# Minibinder designs against tRNA-specific adenosine deaminase

The target was tRNA-specific adenosine deaminase from Gammaproteobacteria.

Target sequence: MIAAFEQARNAALIDEVPVGCIIALNDRIISVGSNKCISKSSPIRHAEIEAIEAACTILKNYRLPDTSIYVTLEPCHMCCMAIVNARIENLYFGAKEPKTGAVVSVDNFLDKEFLNHKVNYSGGYMERESSELLKDFFATRRKI

Starting binder sequence: QSYNEQIIERARENGPTEEDRIIARATREMFRDRVENGGRYDEDKPKVKLVLTMIRVVLPDEQ

The predicted pose of the binder on its target:
């Protein structure tokens, strides 16, 4: 989780939404993602999507069995479905996202029976630090 | 000691690990992508200098 949080900090330094993500296999980091919605003018380039695509490229596979994804902010529905499609085994997230967080906030999406893959999940990792970073980022932008 | 300072120290002493390279490449890409969209960052800001130093130390032949 520390590496994902540091990527969120790095994003804040360059005026990008400060969300970081890493994917690990056998307790080793295989990919890193950060939000690129501003950088790429894209509504779908969330940190999770960037990390998943990078991991798939490295492993030369569109599935990531036995991997764990660590993200500093609770995933939305889009990213939860991407995690399921990638067959990622474990999700660990930091701060809850009360407006769009699909795991425990606005939904329990990963528990839905229609899904063809079960993802184990847990949140609250470095939650205070992740929430403060996001609050500081948006406070700065409100001044502009 | 911050996470980036720890990477720099370990990379100078023992050489970068593959995990260090993965982190450094992703961070470099993050900065490049933001600049390509018209963003800027203050290269004189200490935290920015630290990140750029980490990238240079970990990826010396990929500048």
């Amino acid at each position: 989780m520390i590496a994902a949080f540091e990527q969120a900090r790095n994003a804040a330094l360059i005026d990008e939404v400060p969300v970081g993500c890493i994917i690990a296999l056998n307790d080793r980091i295989i990919s890193v993602g950060s939000n690129k919605c501003i950088s790429k003018s894209s509504p779908i380039r969330h940190a999770e999507i960037e990390a998943i695509e990078a991991a798939c490229t490295i492993l030369k596979n569109y599935r990531l069995p036995d991997t764990s994804i660590y993200v500093t902010l609770e995933p939305c529905h889009m990213c939860c479905m991407a995690i399921v499609n990638a067959r990622i085994e474990n999700l660990y997230f930091g701060a809850k996202e009360p407006k769009t967080g699909a795991v425990v906030s606005v939904d329990n999406f990963l528990d839905k029976e229609f899904l063809n893959h079960k993802v184990n999940y847990s949140g609250g990792y470095m939650e205070r630090e992740s929430s403060e970073l996001l609050k500081d980022f948006f406070a700065t932008r409100r001044k502009i | 000691q911050s996470y980036n300072e720890q990477i720099i120290e370990r990379a100078r002493e023992n050489g970068p690990t593959e995990e260090d390279r993965i982190i450094a490449r992703a961070t470099r890409e993050m900065f490049r992508d933001r600049v390509e969209n018209g963003g800027r960052y203050d290269e004189d800001k200490p935290k920015v200098k630290l990140v750029l130093t980490m990238i240079r130390v970990v990826l010396p032949d990929e500048q």

All structures and binding effects described here came from computational prediction, and none was measured in a laboratory.

## 1. A26L and R34M

Owing to A26L and R34M, both in binder helix 2, the complex was predicted to weaken relative to the starting design. A26 had rested against target V32, while R34 had hydrogen-bonded to the backbone of target I14 and D15. The variant had no reliable pose. Leucine may have crowded V32, and methionine lacks arginine's hydrogen-bond donors, but the two effects could not be separated.

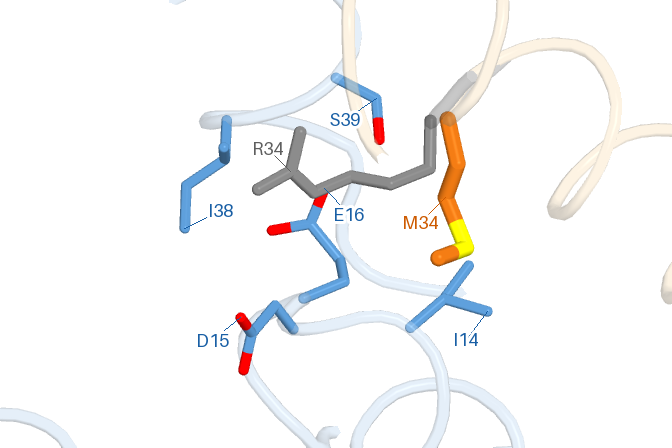
R34M near target I14, D15, E16, I38 and S39, overlaid on the earlier pose, with the old side chain gray, the new one orange and target residues blue. Only one of the repeated predictions is pictured each time, with dashes for its possible hydrogen bonds; the text goes by what most predictions agree on, which may be fewer bonds.

## 2. E29Q

With E29Q, the binder was predicted to hold the target more loosely. E29, in helix 2, had formed a salt bridge with target K36, and the variant could not be placed with confidence. Glutamine is similar in size but neutral, which suggested that the charge mattered.

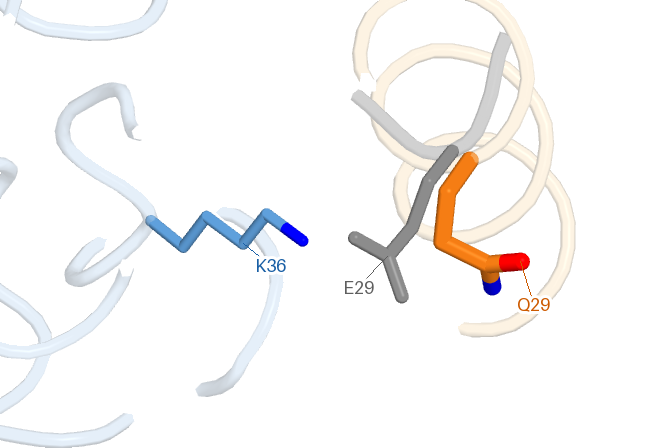
E29Q beside target K36.

## 3. E19D

Introduced into helix 2, E19D left the predicted affinity about the same. The shorter acid no longer lay against target R28 but kept its contact and backbone hydrogen bond with target I29. Binder I23 also settled against I29. The starting design remained the current lead.

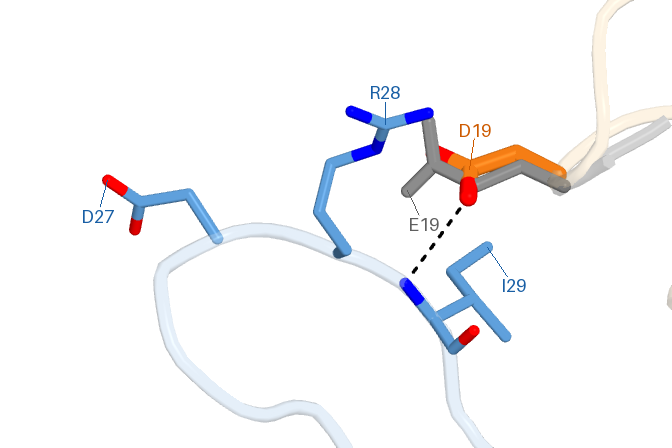
E19D beside target D27, R28 and I29.

## 4. E29D and V51R

In the variant with E29D and V51R, modelled binding was weaker than in the current lead. V51, in helix 3, had only grazed target N10 and L13, and no dependable pose showed where the arginine went. The aspartate may have been too short to reach target K36, or the bulky arginine may have disturbed the fit.

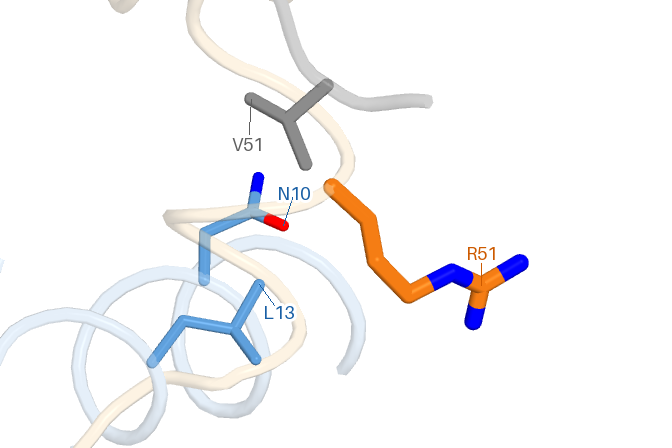
V51R near target N10 and L13, overlaid on the earlier pose.

## 5. Y3L, E19K and I22T

For Y3L, E19K and I22T together, expected binding fell below the current lead's, and the pose was uncertain. Y3, in helix 1, had covered target I2, A3 and E6, and I22, in helix 2, had lain along target I29, I30 and S31. Both replacements offered less surface, while K19 put a positive charge near target R28. Any of these could have contributed.

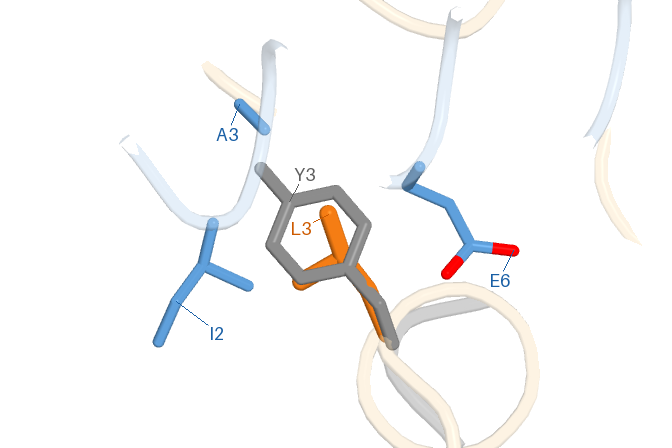
Y3L beside target I2, A3 and E6.

## 6. E19V, I22Y and V48Y

The swaps E19V, I22Y and V48Y were predicted to weaken the complex and left no trustworthy pose. Valine's side chain cannot hydrogen-bond to target I29 as the acid had. The tyrosines may have been too large for the spaces at target I29 to S31 and at target L13, which V48 had touched from helix 3.

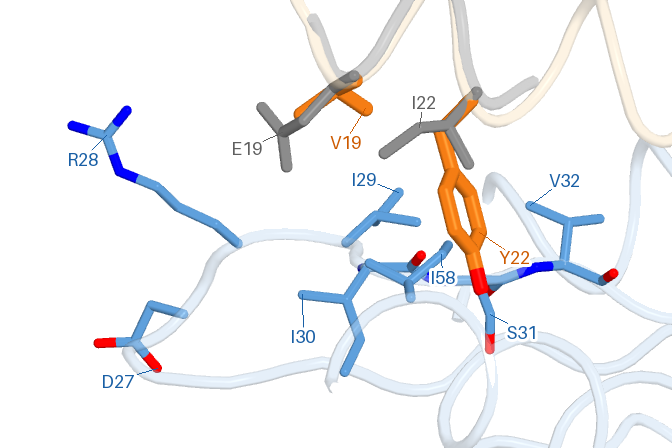
I22Y and E19V near target D27 to V32, overlaid on the earlier pose.

## 7. A26S and K47A

With A26S and K47A, predicted binding was much like the current lead's, so neither swap was kept. S26 still met target V32, and A47, in helix 3, still met target L13. A small polar residue apparently fitted at 26, and the long lysine seemed dispensable.

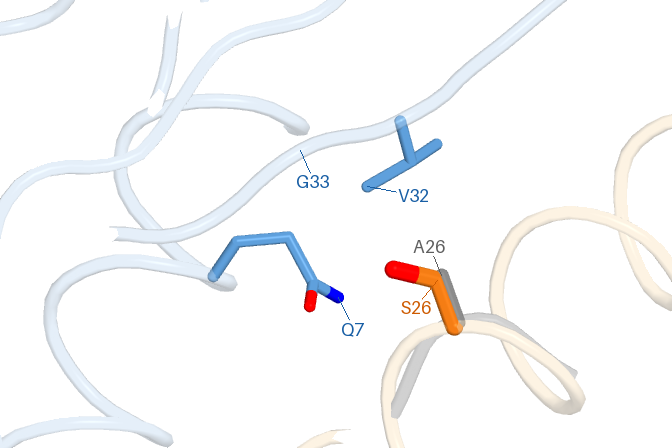
A26S beside target Q7, V32 and G33.

## 8. I23F

Introduced into helix 2, I23F improved the predicted affinity. Isoleucine had only brushed target Q7, I29 and V32, whereas phenylalanine nestled against target A3, E6, Q7 and V32. The ring probably filled spare room between the target's helix and strand. Binder N4 gained a hydrogen bond to target N10 and binder M30 reached target S34, though binder N37 lost its hydrogen bond to target S41. This design became the current lead.

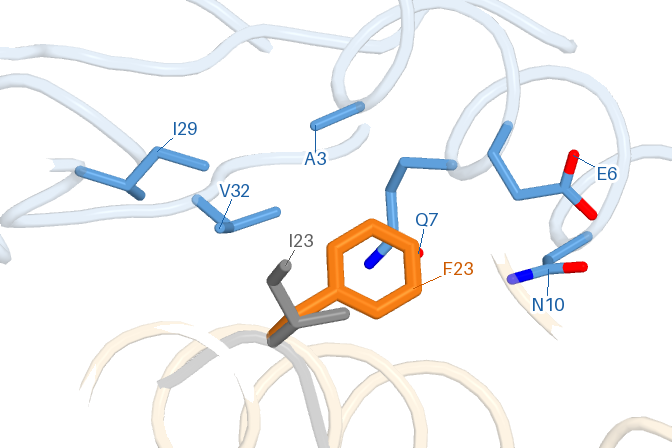
I23F among target A3, E6, Q7, N10, I29 and V32.

## 9. N37G

In the N37G variant, modelled binding was about as strong as in the current lead. N37, in helix 2, had touched target S39 and hydrogen-bonded to its backbone, while glycine hardly reached it. That bond seemed to add little, and the lead was unchanged.

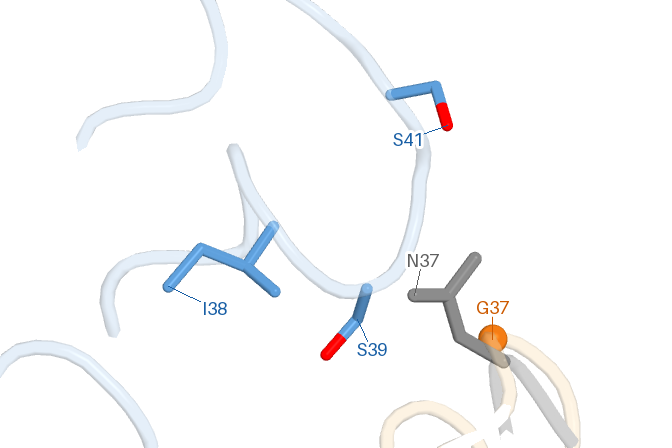
N37G beside target I38, S39 and S41.

## 10. S2Q, E29S and R34S

For S2Q, E29S and R34S, binding was expected to be weaker than the current lead's. Position 2, near the binder's N-terminus, stayed marginal. S29 made a hydrogen bond to target K36 in place of the salt bridge. S34 lost the arginine's backbone hydrogen bonds to target I14 and D15, along with the salt bridges it made in this lead to target D15 and E16. The lost charge pairs were the likeliest cause.

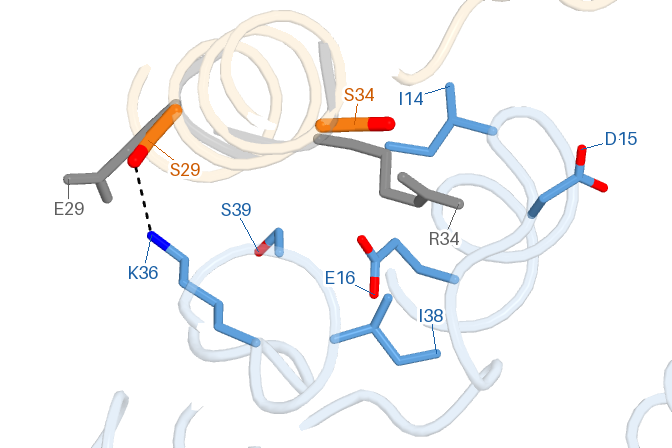
R34S and E29S near target I14, D15, E16, K36 and S39.

## 11. D33E and R34Y

Owing to D33E and R34Y in helix 2, the modelled complex weakened. E33 preserved the salt bridges to target K36 and K40, but Y34 kept only the contact with target I14. Binder E29 also lost its salt bridge to target K36, and binder M30 left target S34. Losing the positive charge beside the target's acidic loop may have hurt, although D33E could have shared the blame.

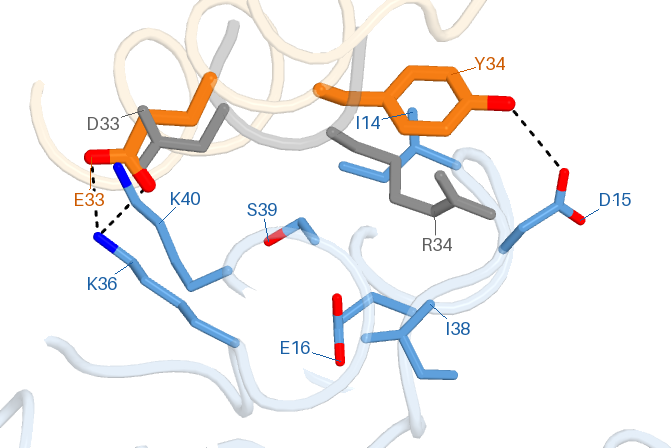
R34Y and D33E near target I14, D15, E16, K36 and K40.

## 12. E19D, R34K and V57L

With E19D, R34K and V57L, the binder was predicted to grip the target more tightly, and this design became the current lead. D19 held target I29 as in design 3, and position 57, in helix 3, had no stable target contact before or after. K34 kept the hydrogen bond to target I14's backbone and the salt bridge to target E16. It no longer paired with target D15, but it also avoided the arginine's closeness to target R141. Reduced repulsion may have helped, though R34K was never tried alone.

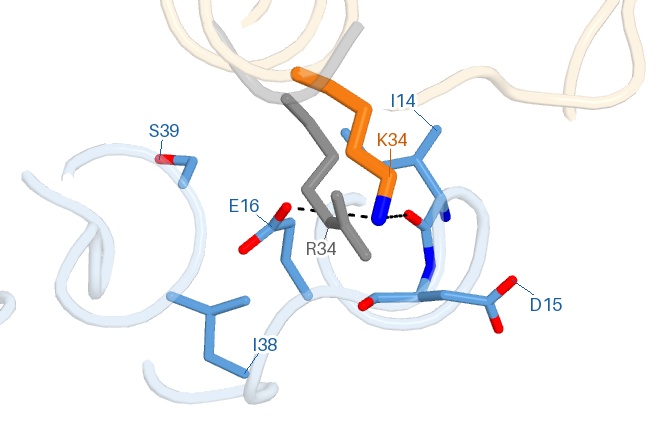
R34K beside target I14, D15, E16, I38 and S39.

## 13. E13D

Introduced into helix 1, E13D left the predicted affinity roughly unchanged and was not kept. Neither acid made a lasting contact with the target.

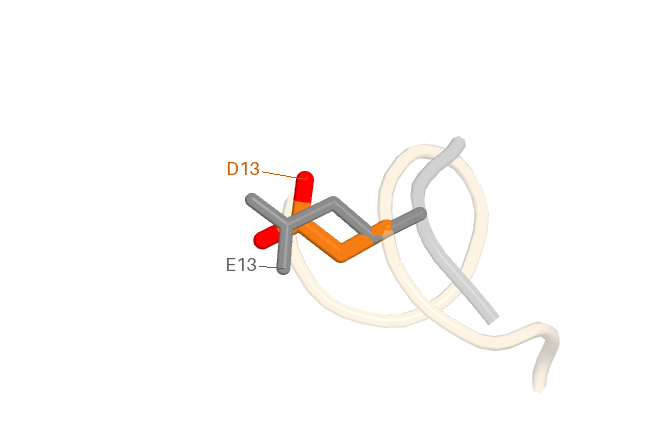
E13D, with no target residue close enough to be drawn.

## 14. M30F

In the M30F variant, modelled binding was weaker than in the current lead. M30, in helix 2, had fitted against target N10 and A11. Phenylalanine touched target A11, I14, E16, S34 and K36 but left N10, as did binder T27. Despite its wider reach, the rigid ring may have suited this site less well than a flexible methionine.

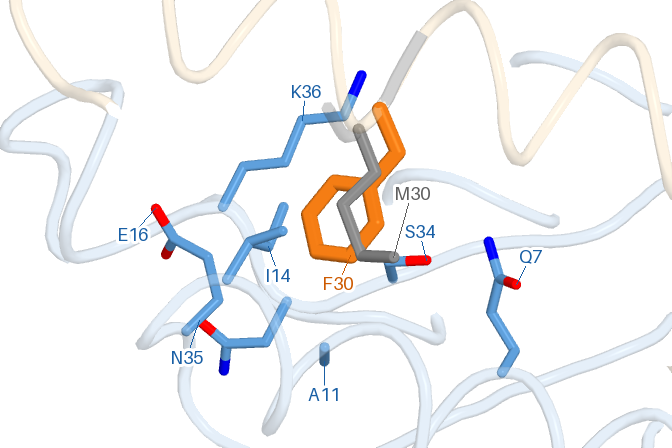
M30F among target A11, I14, E16, S34 and K36.

## 15. N37G and K47G

For N37G with K47G, expected binding was stronger, and this design became the current lead. G37 again gave up the hydrogen bond to target S39. G47 kept only faint contact with target L13, but the swap removed a positive charge near target R9, and binder K45 gained a hydrogen bond to L13's backbone. Relief of repulsion was plausible but unproven, since both N37G and the design carrying K47A had changed little on earlier leads.

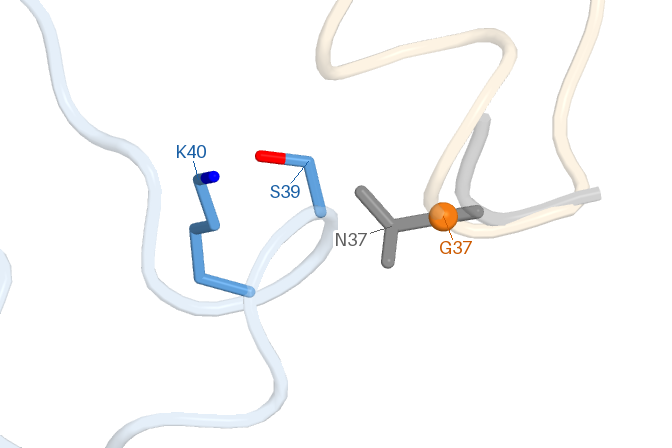
N37G beside target S39 and K40.

## 16. A26V

Owing to A26V, the complex was predicted to weaken sharply. Valine still touched target V32, but binder M30 lost contact with target S34, and binder D33 no longer lay against target K36. Since serine had been tolerated here, the larger, branched side chain probably wedged helix 2 away from the target.

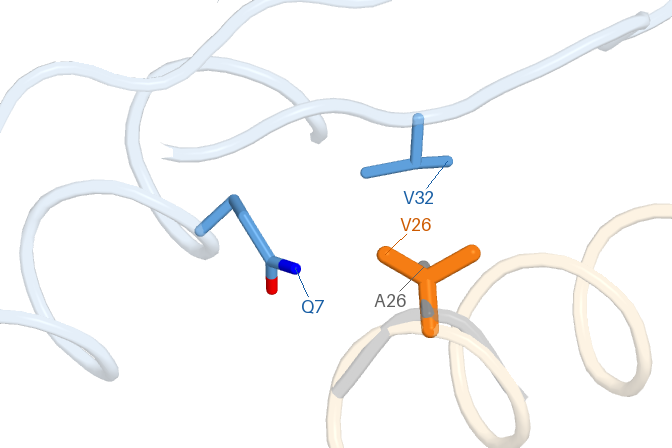
A26V beside target Q7 and V32.

## 17. Y3N, D19G and F23R

With Y3N, D19G and F23R, the binder was predicted to hold the target far more loosely. N3 touched only target E6, G19 lost its hold on target I29, and R23 traded the ring's snug fit for a salt bridge to E6. Binder N4 also lost its hydrogen bond to E6. New contacts from binder T27 and M30 to target N10 and I14, respectively, evidently did not compensate, and no single swap could be blamed.

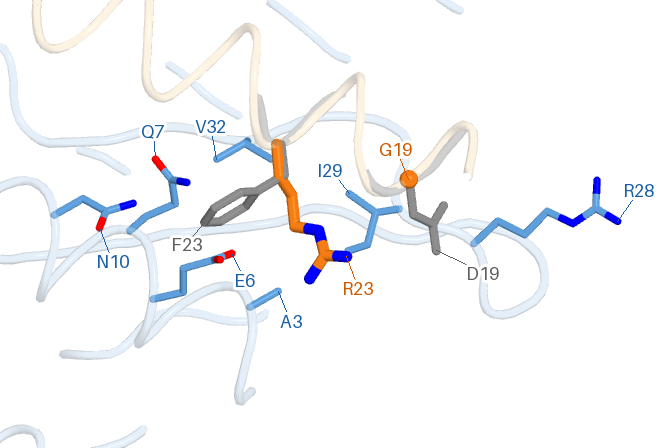
F23R and D19G near target A3, E6, Q7, I29 and V32.

## The best design and what the target wants

Design 15 was the best overall, carrying E19D, I23F, R34K, N37G, K47G and V57L. It had a confidently modelled interface and far better predicted binding than the starting design.

Final binder sequence: QSYNEQIIERARENGPTEDDRIFARATREMFRDKVEGGGRYDEDKPGVKLVLTMIRLVLPDEQ

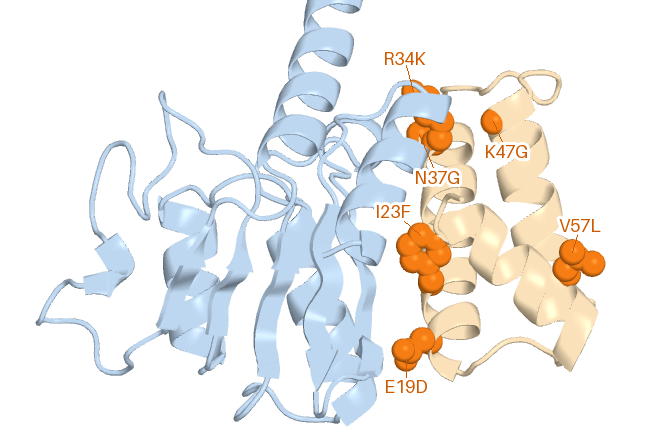
The final complex, with the target pale blue, the binder pale orange and side chains that differ from the start as orange spheres.

Binder helix 2 carried most of the interface. The predictions favored an aromatic ring at 23, between the target's first helix and V32, a very small residue at 26 and a flexible methionine at 30. They also favored matched charges: acids at 29 and 33 facing target K36 and K40, and a base at 34 facing target I14 to E16. Every lead kept Y3 against target I2, A3 and E6, an acid at 19 and isoleucine at 22 along the target's I29 strand, and F31 and Y41 against target I14. Binder positions 37 and 47 needed no side chain.

The predictions disfavored valine at 26, phenylalanine at 30 and a neutral residue at 29. Designs lacking the positive charge at 34 or replacing I22 also fared worse, although always alongside other swaps.